# Mutational analysis of a minibinder against a secreted Amycolatopsis protein

The target was a secreted protein from Amycolatopsis, or possibly one domain of it.

Target sequence: MLASLLLTLPAPLTTEKAAEAPCDGVTVAVALPGELVVRCATGATDARQALDRTGLAVHAGRGEGPYGDSGYVCRINETPSPADDDCTGHQDGAPYWKVWRVGLDPVAWRTSQTGDGPAGVPVCPGSLVGFSFGAEMPVGPADVMAPGWLPPTC

Starting binder sequence: MSRRAKIEKGVDHLNKYVRMIYGEDGPENLTEREIKGYIKLARLFLKKKFGLTASPEEVDRVRREKLQ

Modelled complex:
Amino acid sequence: MLASLLLTLPAPLTTEKAAEAPCDGVTVAVALPGELVVRCATGATDARQALDRTGLAVHAGRGEGPYGDSGYVCRINETPSPADDDCTGHQDGAPYWKVWRVGLDPVAWRTSQTGDGPAGVPVCPGSLVGFSFGAEMPVGPADVMAPGWLPPTC
Amino acid sequence: MSRRAKIEKGVDHLNKYVRMIYGEDGPENLTEREIKGYIKLARLFLKKKFGLTASPEEVDRVRREKLQ
């Protein structure tokens, strides 16, 4: 029901900043079931901060090791459902929220290199990051970047 | 600023981006496909920032020279 309703809702629910100006921060693309949400996150210095500033509900995973706190993303909104993952520990082989940056081959999404999670991915104004659950991003970065996008340096 | 100096600025910018995404030795370890993407993005940067239309060959030459 919610995903179906989001597919039928007017664009303003997913583009609240598009009416006035281009994004002066980080463009964050989040692949939810049946929907790609694209938001502008200002003031962020890593991809986890950028995600947190999208207004989506972000839940950290709890567990041992470097991913047991704010650096690990277990759930965004209702994906995965609590029945599939209660976010109380990392499960080997289970799908997880992947973070993507713009790569060079052939100007496509590139995953984070290590298991540092989104908190280990630096961003700044002009950066473009993607989030997908257990899968590739459903569209390339060109479909979400502003016209004339240039790779930023932080 | 000269044409060559502008191209060098574009290459410096792309190398900084590559280091950010691929690590500090990223510019030295790009594949052929990644180099094509690099050149495309560097040319866009040069066009937007300096109004300069540089050929792929010009950009690649400066890229290679900066690795030496």

All structures and mutational effects were predicted by computation, and none was measured experimentally.

## p.Ile21Arg

According to the model, p.Ile21Arg probably lowered affinity sharply relative to the starting design, which remained the reference. In the binder's first helix, Ile21 had rested against target Arg101 and hydrogen-bonded to it through the backbone. The variant could not be placed reliably, perhaps because target Arg101 and Arg110 repelled the added positive charge.

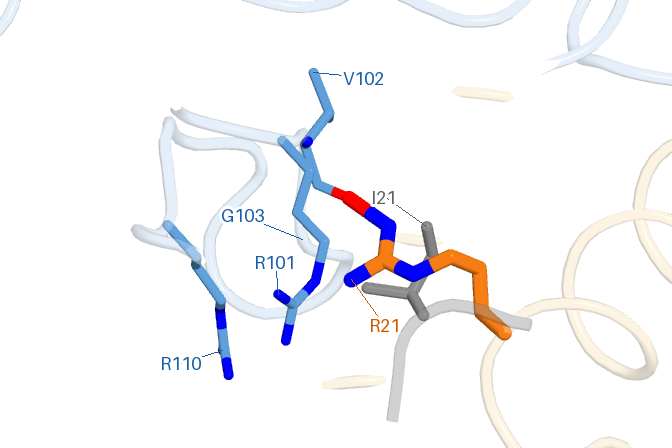
The p.Ile21Arg site near target Arg101 and Arg110, with the old side chain gray, the new one orange and target residues blue. The close-ups each come from a single predicted structure, whose polar contacts are dashed; a bond that most other predictions lack is treated as absent in the text.

## p.Met20Phe

The p.Met20Phe variant was expected to bind more weakly than the reference and was discarded. Binder Met20, in the first helix, had touched target Cys154 and formed a backbone hydrogen bond to Arg101. Phenylalanine additionally reached target Pro122, Val123 and Cys124, but that bond disappeared, as did the contact of binder Leu14 with target Pro151. The rigid ring may have shifted the helix.

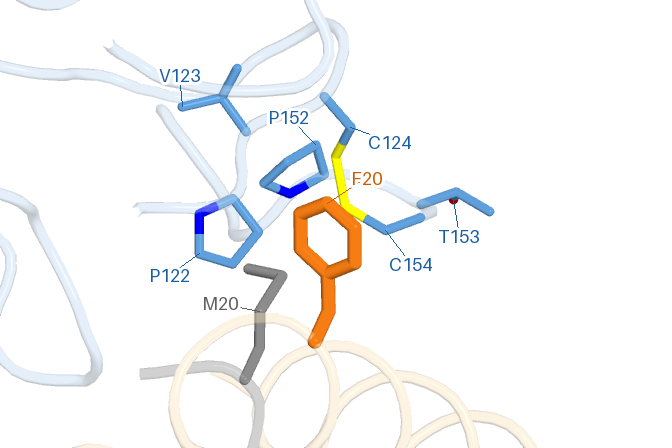
The p.Met20Phe site with target Pro122, Val123, Cys124 and Cys154.

## p.Ile21Glu + p.Leu41Trp

Set against the reference, p.Ile21Glu + p.Leu41Trp was a stronger predicted binder and replaced it. Binder Glu21 exchanged packing against target Arg101 for a salt bridge and made a backbone hydrogen bond to Arg110. In the second helix, Leu41 had touched target Val107 and Pro151; tryptophan spanned Leu104, Pro106, Trp149 and Pro151 and hydrogen-bonded to the Leu104 backbone. Both charge pairing and broader packing plausibly helped, but their contributions could not be separated.

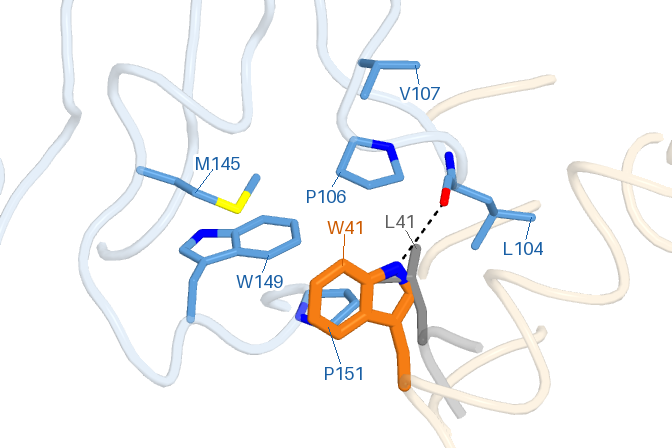
The p.Leu41Trp site with target Leu104, Pro106, Trp149 and Pro151.

## p.Glu21Ile + p.Glu34Asn

For p.Glu21Ile + p.Glu34Asn, the prediction was greatly weakened affinity, and the pair was dropped. Binder Glu21 had paired with target Arg101, while Glu34, in the second helix, had lain against target Leu104. No dependable binding mode emerged. Because the starting design had accommodated Ile21, suspicion fell partly on the shortened side chain at position 34, although it was not tested alone.

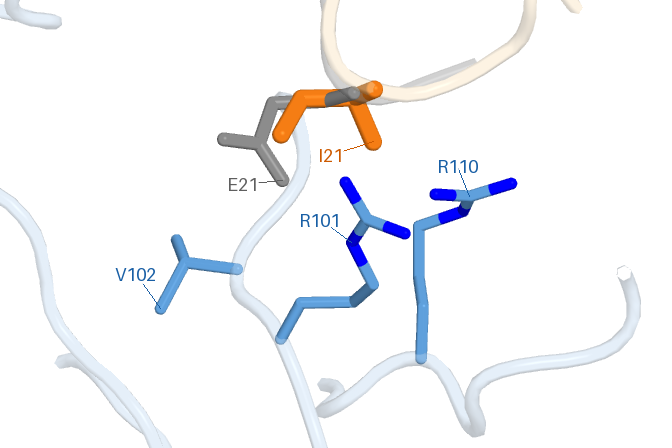
The p.Glu21Ile mutation overlaid on the earlier pose, near target Arg101 and Arg110.

## p.Leu30Ala

The model indicated that p.Leu30Ala probably reduced affinity severely, so leucine was kept. Binder Leu30 had reached target Leu104 from the loop between the first two helices, and without it the complex was poorly defined. Alanine was presumably too small to cover this hydrophobic residue or to support the loop.

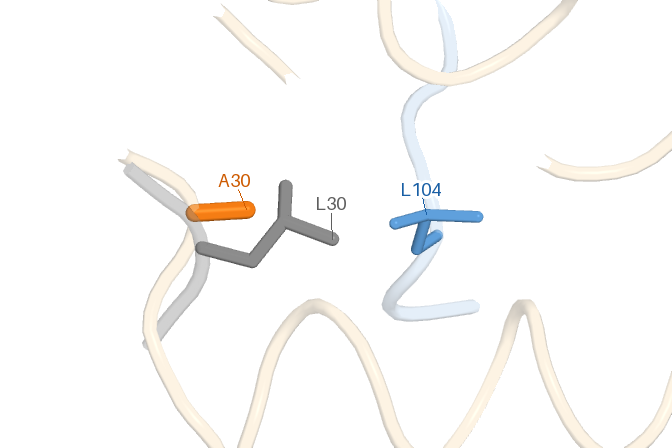
The p.Leu30Ala mutation overlaid on the earlier pose, beside target Leu104.

## p.Tyr17Phe

Stronger binding than the reference was expected of p.Tyr17Phe, which was carried forward. In the binder's first helix, Tyr17 had hydrogen-bonded to the backbone of target Val102 and Gly103. Phenylalanine gave up both bonds, retained packing with Leu104, Pro151 and Pro152, and also lay against Gly103. The hydroxyl's bonds may not have repaid the cost of removing it from water.

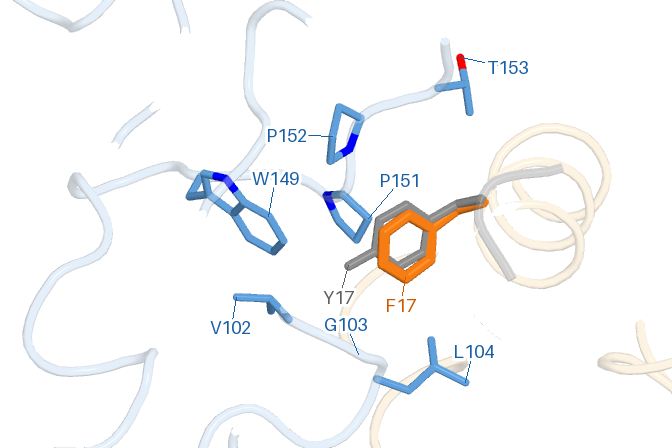
The p.Tyr17Phe site with target Val102, Gly103, Leu104, Pro151 and Pro152.

## p.Phe17Met + p.Tyr38Leu

Compared with the reference, p.Phe17Met + p.Tyr38Leu was a far weaker binder in the model and was rejected. Binder Phe17 and Tyr38 had approached target Leu104 from the first and second helices, respectively. With both rings removed, no convincing complex was found. Aromatic packing may have mattered at either position or at both.

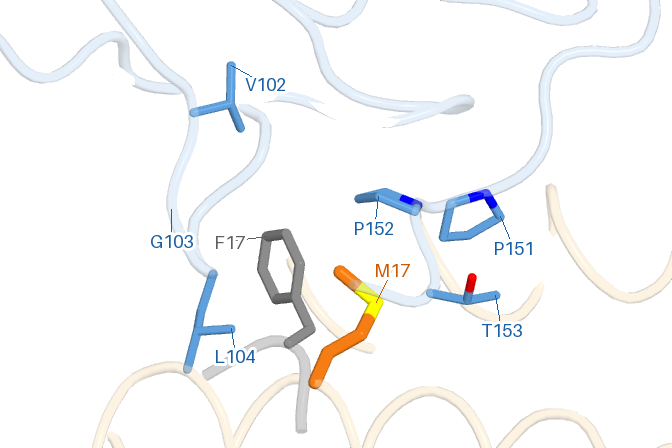
The p.Phe17Met site with target Gly103, Leu104, Pro151 and Pro152.

## p.Ser55Thr

The p.Ser55Thr mutation left predicted affinity essentially as it was and was not adopted. At this binder loop position, neither serine nor threonine made lasting contact with the target, consistent with an extra methyl group making little difference.

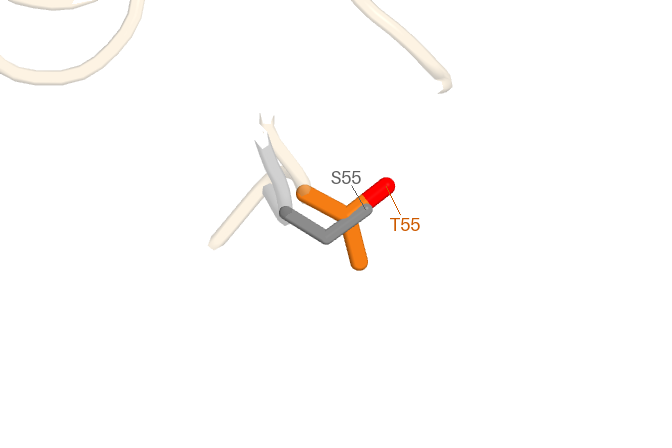
The p.Ser55Thr site, with no target residue close enough to be drawn.

## p.Glu21Trp + p.Tyr38Met

By the model's estimate, p.Glu21Trp + p.Tyr38Met probably lowered affinity greatly, and the reference stood. The binder lost both the carboxylate that had paired with target Arg101 and the ring that had met target Leu104, and its placement became uncertain. Both variants lacking Tyr38 had thus fared badly, but each carried another mutation, here a bulky tryptophan, that could have been responsible.

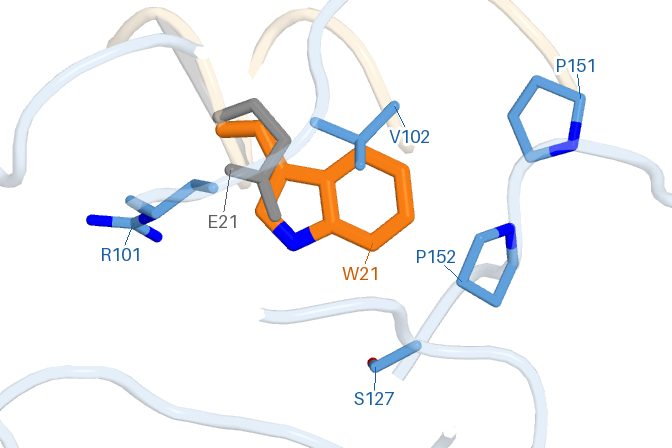
The p.Glu21Trp mutation overlaid on the earlier pose, near target Arg101, Val102 and Ser127.

## p.Glu21Tyr + p.Trp41Tyr

The p.Glu21Tyr + p.Trp41Tyr variant was expected to show weaker binding than the reference and was set aside. Binder Tyr21 lay against target Arg101 and hydrogen-bonded to Ser127, but could not form the salt bridge. Binder Tyr41 still touched target Leu104, Trp149 and Pro151, yet lost Pro106, Met145 and the bond to the Leu104 backbone. Either mutation could have accounted for the decline.

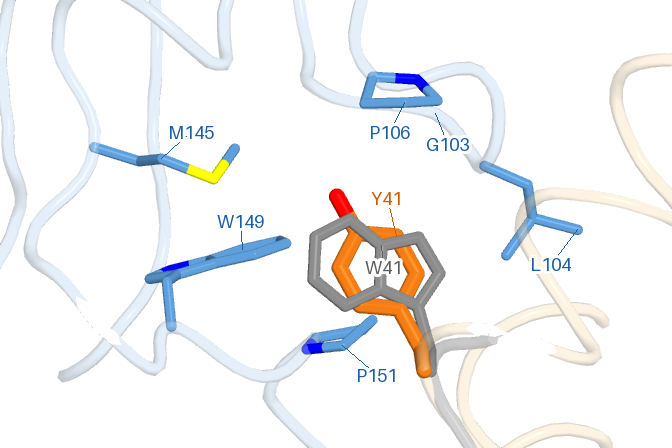
The p.Trp41Tyr site with target Leu104, Pro106, Met145, Trp149 and Pro151.

## p.Leu14Ala

Relative to the reference, p.Leu14Ala was a much weaker predicted binder and was not retained. Binder Leu14, in the first helix, had only grazed target Leu104 and Pro151, so its contacts did not explain why the variant lacked a reliable bound structure. Leucine may instead have braced the binder's own helices.

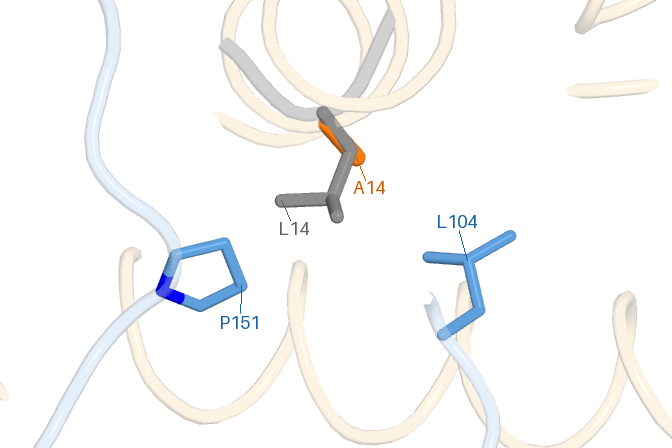
The p.Leu14Ala mutation overlaid on the earlier pose, near target Leu104 and Pro151.

## p.Gly37Leu

With p.Gly37Leu, computed affinity improved, and the variant became the reference. Gly37, in the binder's second helix, had scarcely reached target Leu104, whereas leucine settled against both Leu104 and Asp105. Binder Trp41 also gained contact with target Leu150. The new side chain likely filled a gap, and replacing glycine may have steadied the helix as well.

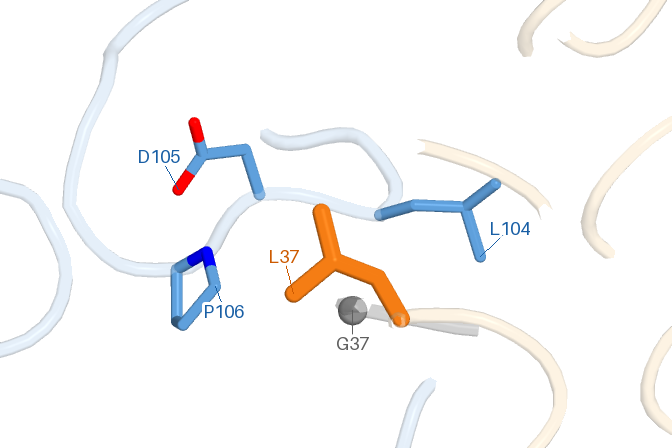
The p.Gly37Leu site with target Leu104, Asp105 and Pro106.

## p.Tyr22Arg

In the model, p.Tyr22Arg probably lowered affinity, so tyrosine stayed. Tyr22, in the binder's first helix, had covered target Gly103, Leu104 and Arg110 and hydrogen-bonded to the Leu104 backbone. Arginine lost these interactions and brought a like charge close to Arg110, while the salt bridge of binder Glu21 moved from target Arg101 to Arg110. Lost packing and repulsion were both plausible causes.

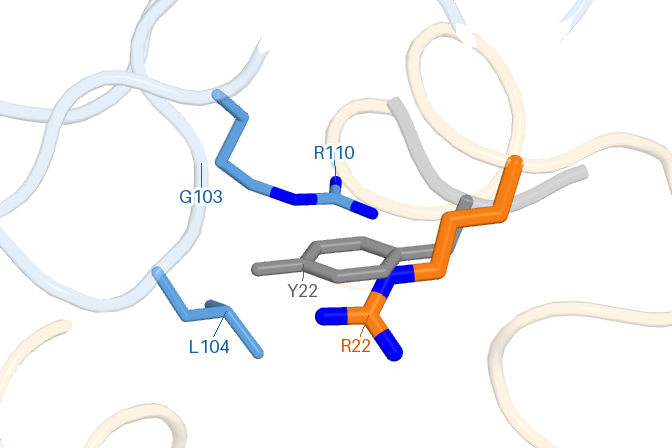
The p.Tyr22Arg site with target Gly103, Leu104 and Arg110.

## p.His13Asn + p.Leu37Arg

Far weaker binding was expected of p.His13Asn + p.Leu37Arg than of the reference, which was kept. In the binder's first helix, Asn13 hydrogen-bonded to the target backbone at Pro152 and Cys154, whereas histidine had bonded at Pro151. Binder Arg37 touched target Leu104 and Pro106 without pairing with Asp105. Binder Phe17 lost target Pro151, and binder Trp41 lost its bond to target Leu104. This suggested a disturbed interface core, attributable to neither mutation individually.

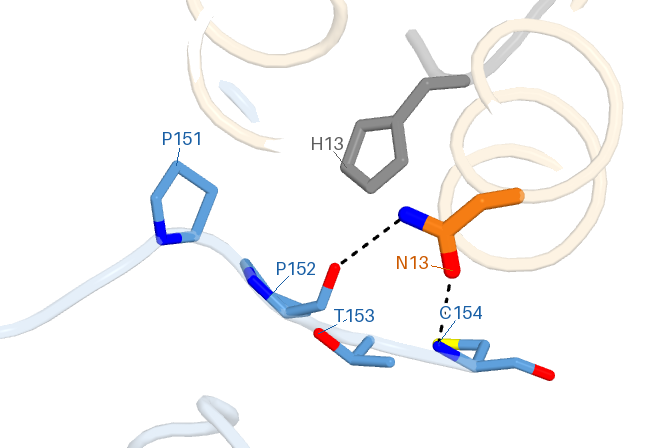
The p.His13Asn site with target Pro151, Pro152, Thr153 and Cys154.

## p.Glu34Gln

Set beside the reference, p.Glu34Gln was an equivalent binder by prediction and was not taken forward. Glutamine leaned on target Leu104 as glutamate had, and binder Glu21 gained a salt bridge with target Arg110. Charge at binder position 34 therefore seemed dispensable. If asparagine had been harmful there earlier, its shorter reach was the likelier reason.

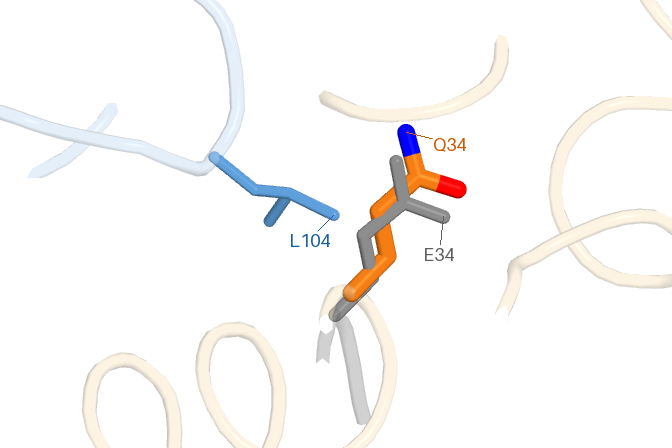
The p.Glu34Gln site with target Leu104.

## p.Trp41Met

The p.Trp41Met mutation weakened predicted affinity, and tryptophan was retained. Methionine kept contact with target Leu104 and Pro151 but lost Pro106, Trp149, Leu150 and the hydrogen bond to the Leu104 backbone. This single mutation supported the inference that the broad indole ring, with its hydrogen-bond donor, suited the site between the two target loops.

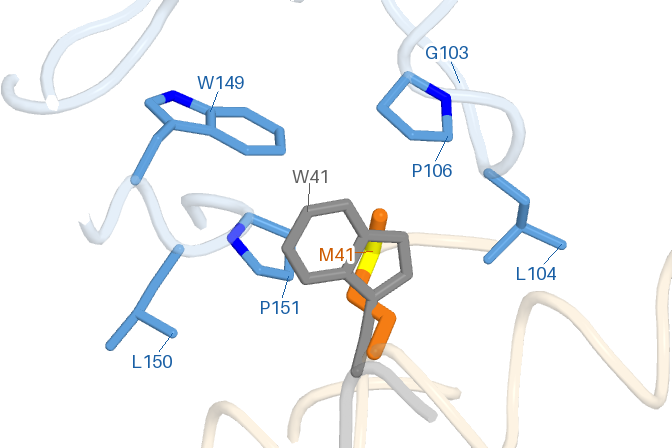
The p.Trp41Met site with target Leu104, Pro106, Trp149, Leu150 and Pro151.

## p.Glu21Gln

According to the model, p.Glu21Gln probably did not alter affinity appreciably, and the reference was unchanged. Binder Gln21 lacked the salt bridge but made backbone hydrogen bonds to target Arg101 and Arg110 and touched Gly103. Binder Lys16 also gained a bond to the backbone of target Cys154. A neutral polar residue of similar size could apparently stand in for glutamate.

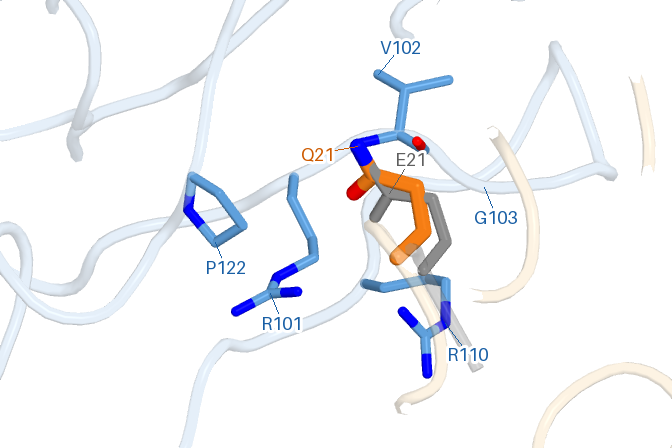
The p.Glu21Gln site with target Arg101, Gly103 and Arg110.

## p.Arg33His

The p.Arg33His variant was expected to bind on a par with the reference and did not replace it. Arg33, in the binder's second helix, had formed a salt bridge with target Asp105, which histidine only brushed. That ion pair evidently added little in the model, as is common when water competes for the charges.

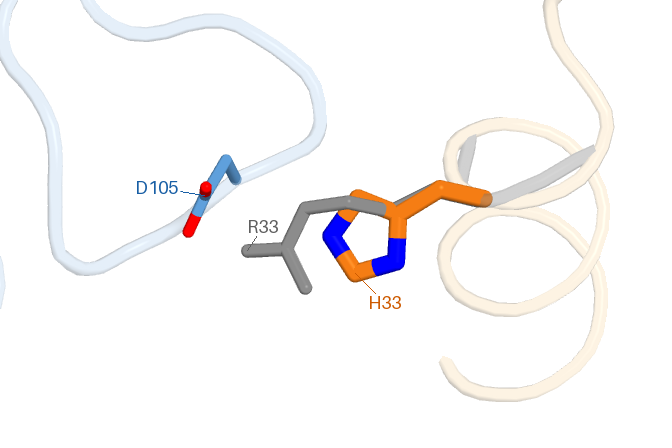
The p.Arg33His site with target Asp105.

## The design carrying p.Tyr17Phe + p.Ile21Glu + p.Gly37Leu + p.Leu41Trp

The best design overall combined these four mutations. It was predicted to bind far better than the starting design, and its interface was modelled with confidence.

Final sequence: MSRRAKIEKGVDHLNKFVRMEYGEDGPENLTEREIKLYIKWARLFLKKKFGLTASPEEVDRVRREKLQ

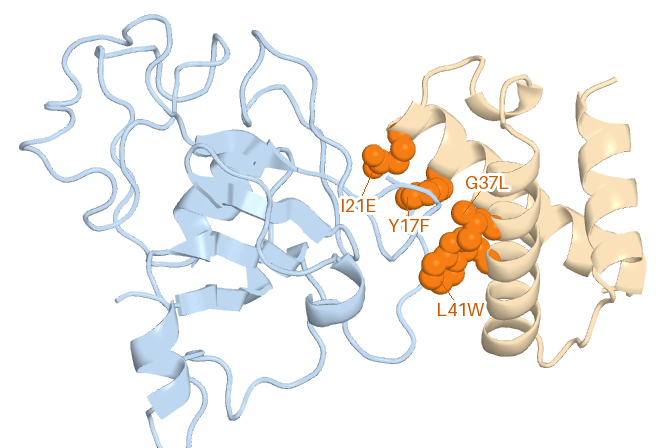
The whole final complex, with the target pale blue, the binder pale orange and side chains that differ from the start as orange spheres.

The predictions favored a binder that enclosed target Leu104 in hydrophobic side chains while also reaching the loop around target Pro151. On the binder, this meant phenylalanine over tyrosine at position 17, tyrosine at 22, leucine at 30 and 37, and tryptophan at 41. Leu14 was also favored despite its slight contact, and Tyr38 seemed worth preserving, although it was only changed alongside other residues. Positions 21 and 34 accepted either glutamate or glutamine, and the salt bridges from positions 21 and 33 appeared individually replaceable.

The predictions disfavored arginine at binder positions 21 and 22, near target Arg101 and Arg110, as well as phenylalanine at 20, alanine at 14 or 30, and a smaller side chain at 41. Overall, they rewarded close nonpolar packing around target Leu104 more consistently than additional hydrogen bonds or charge pairs.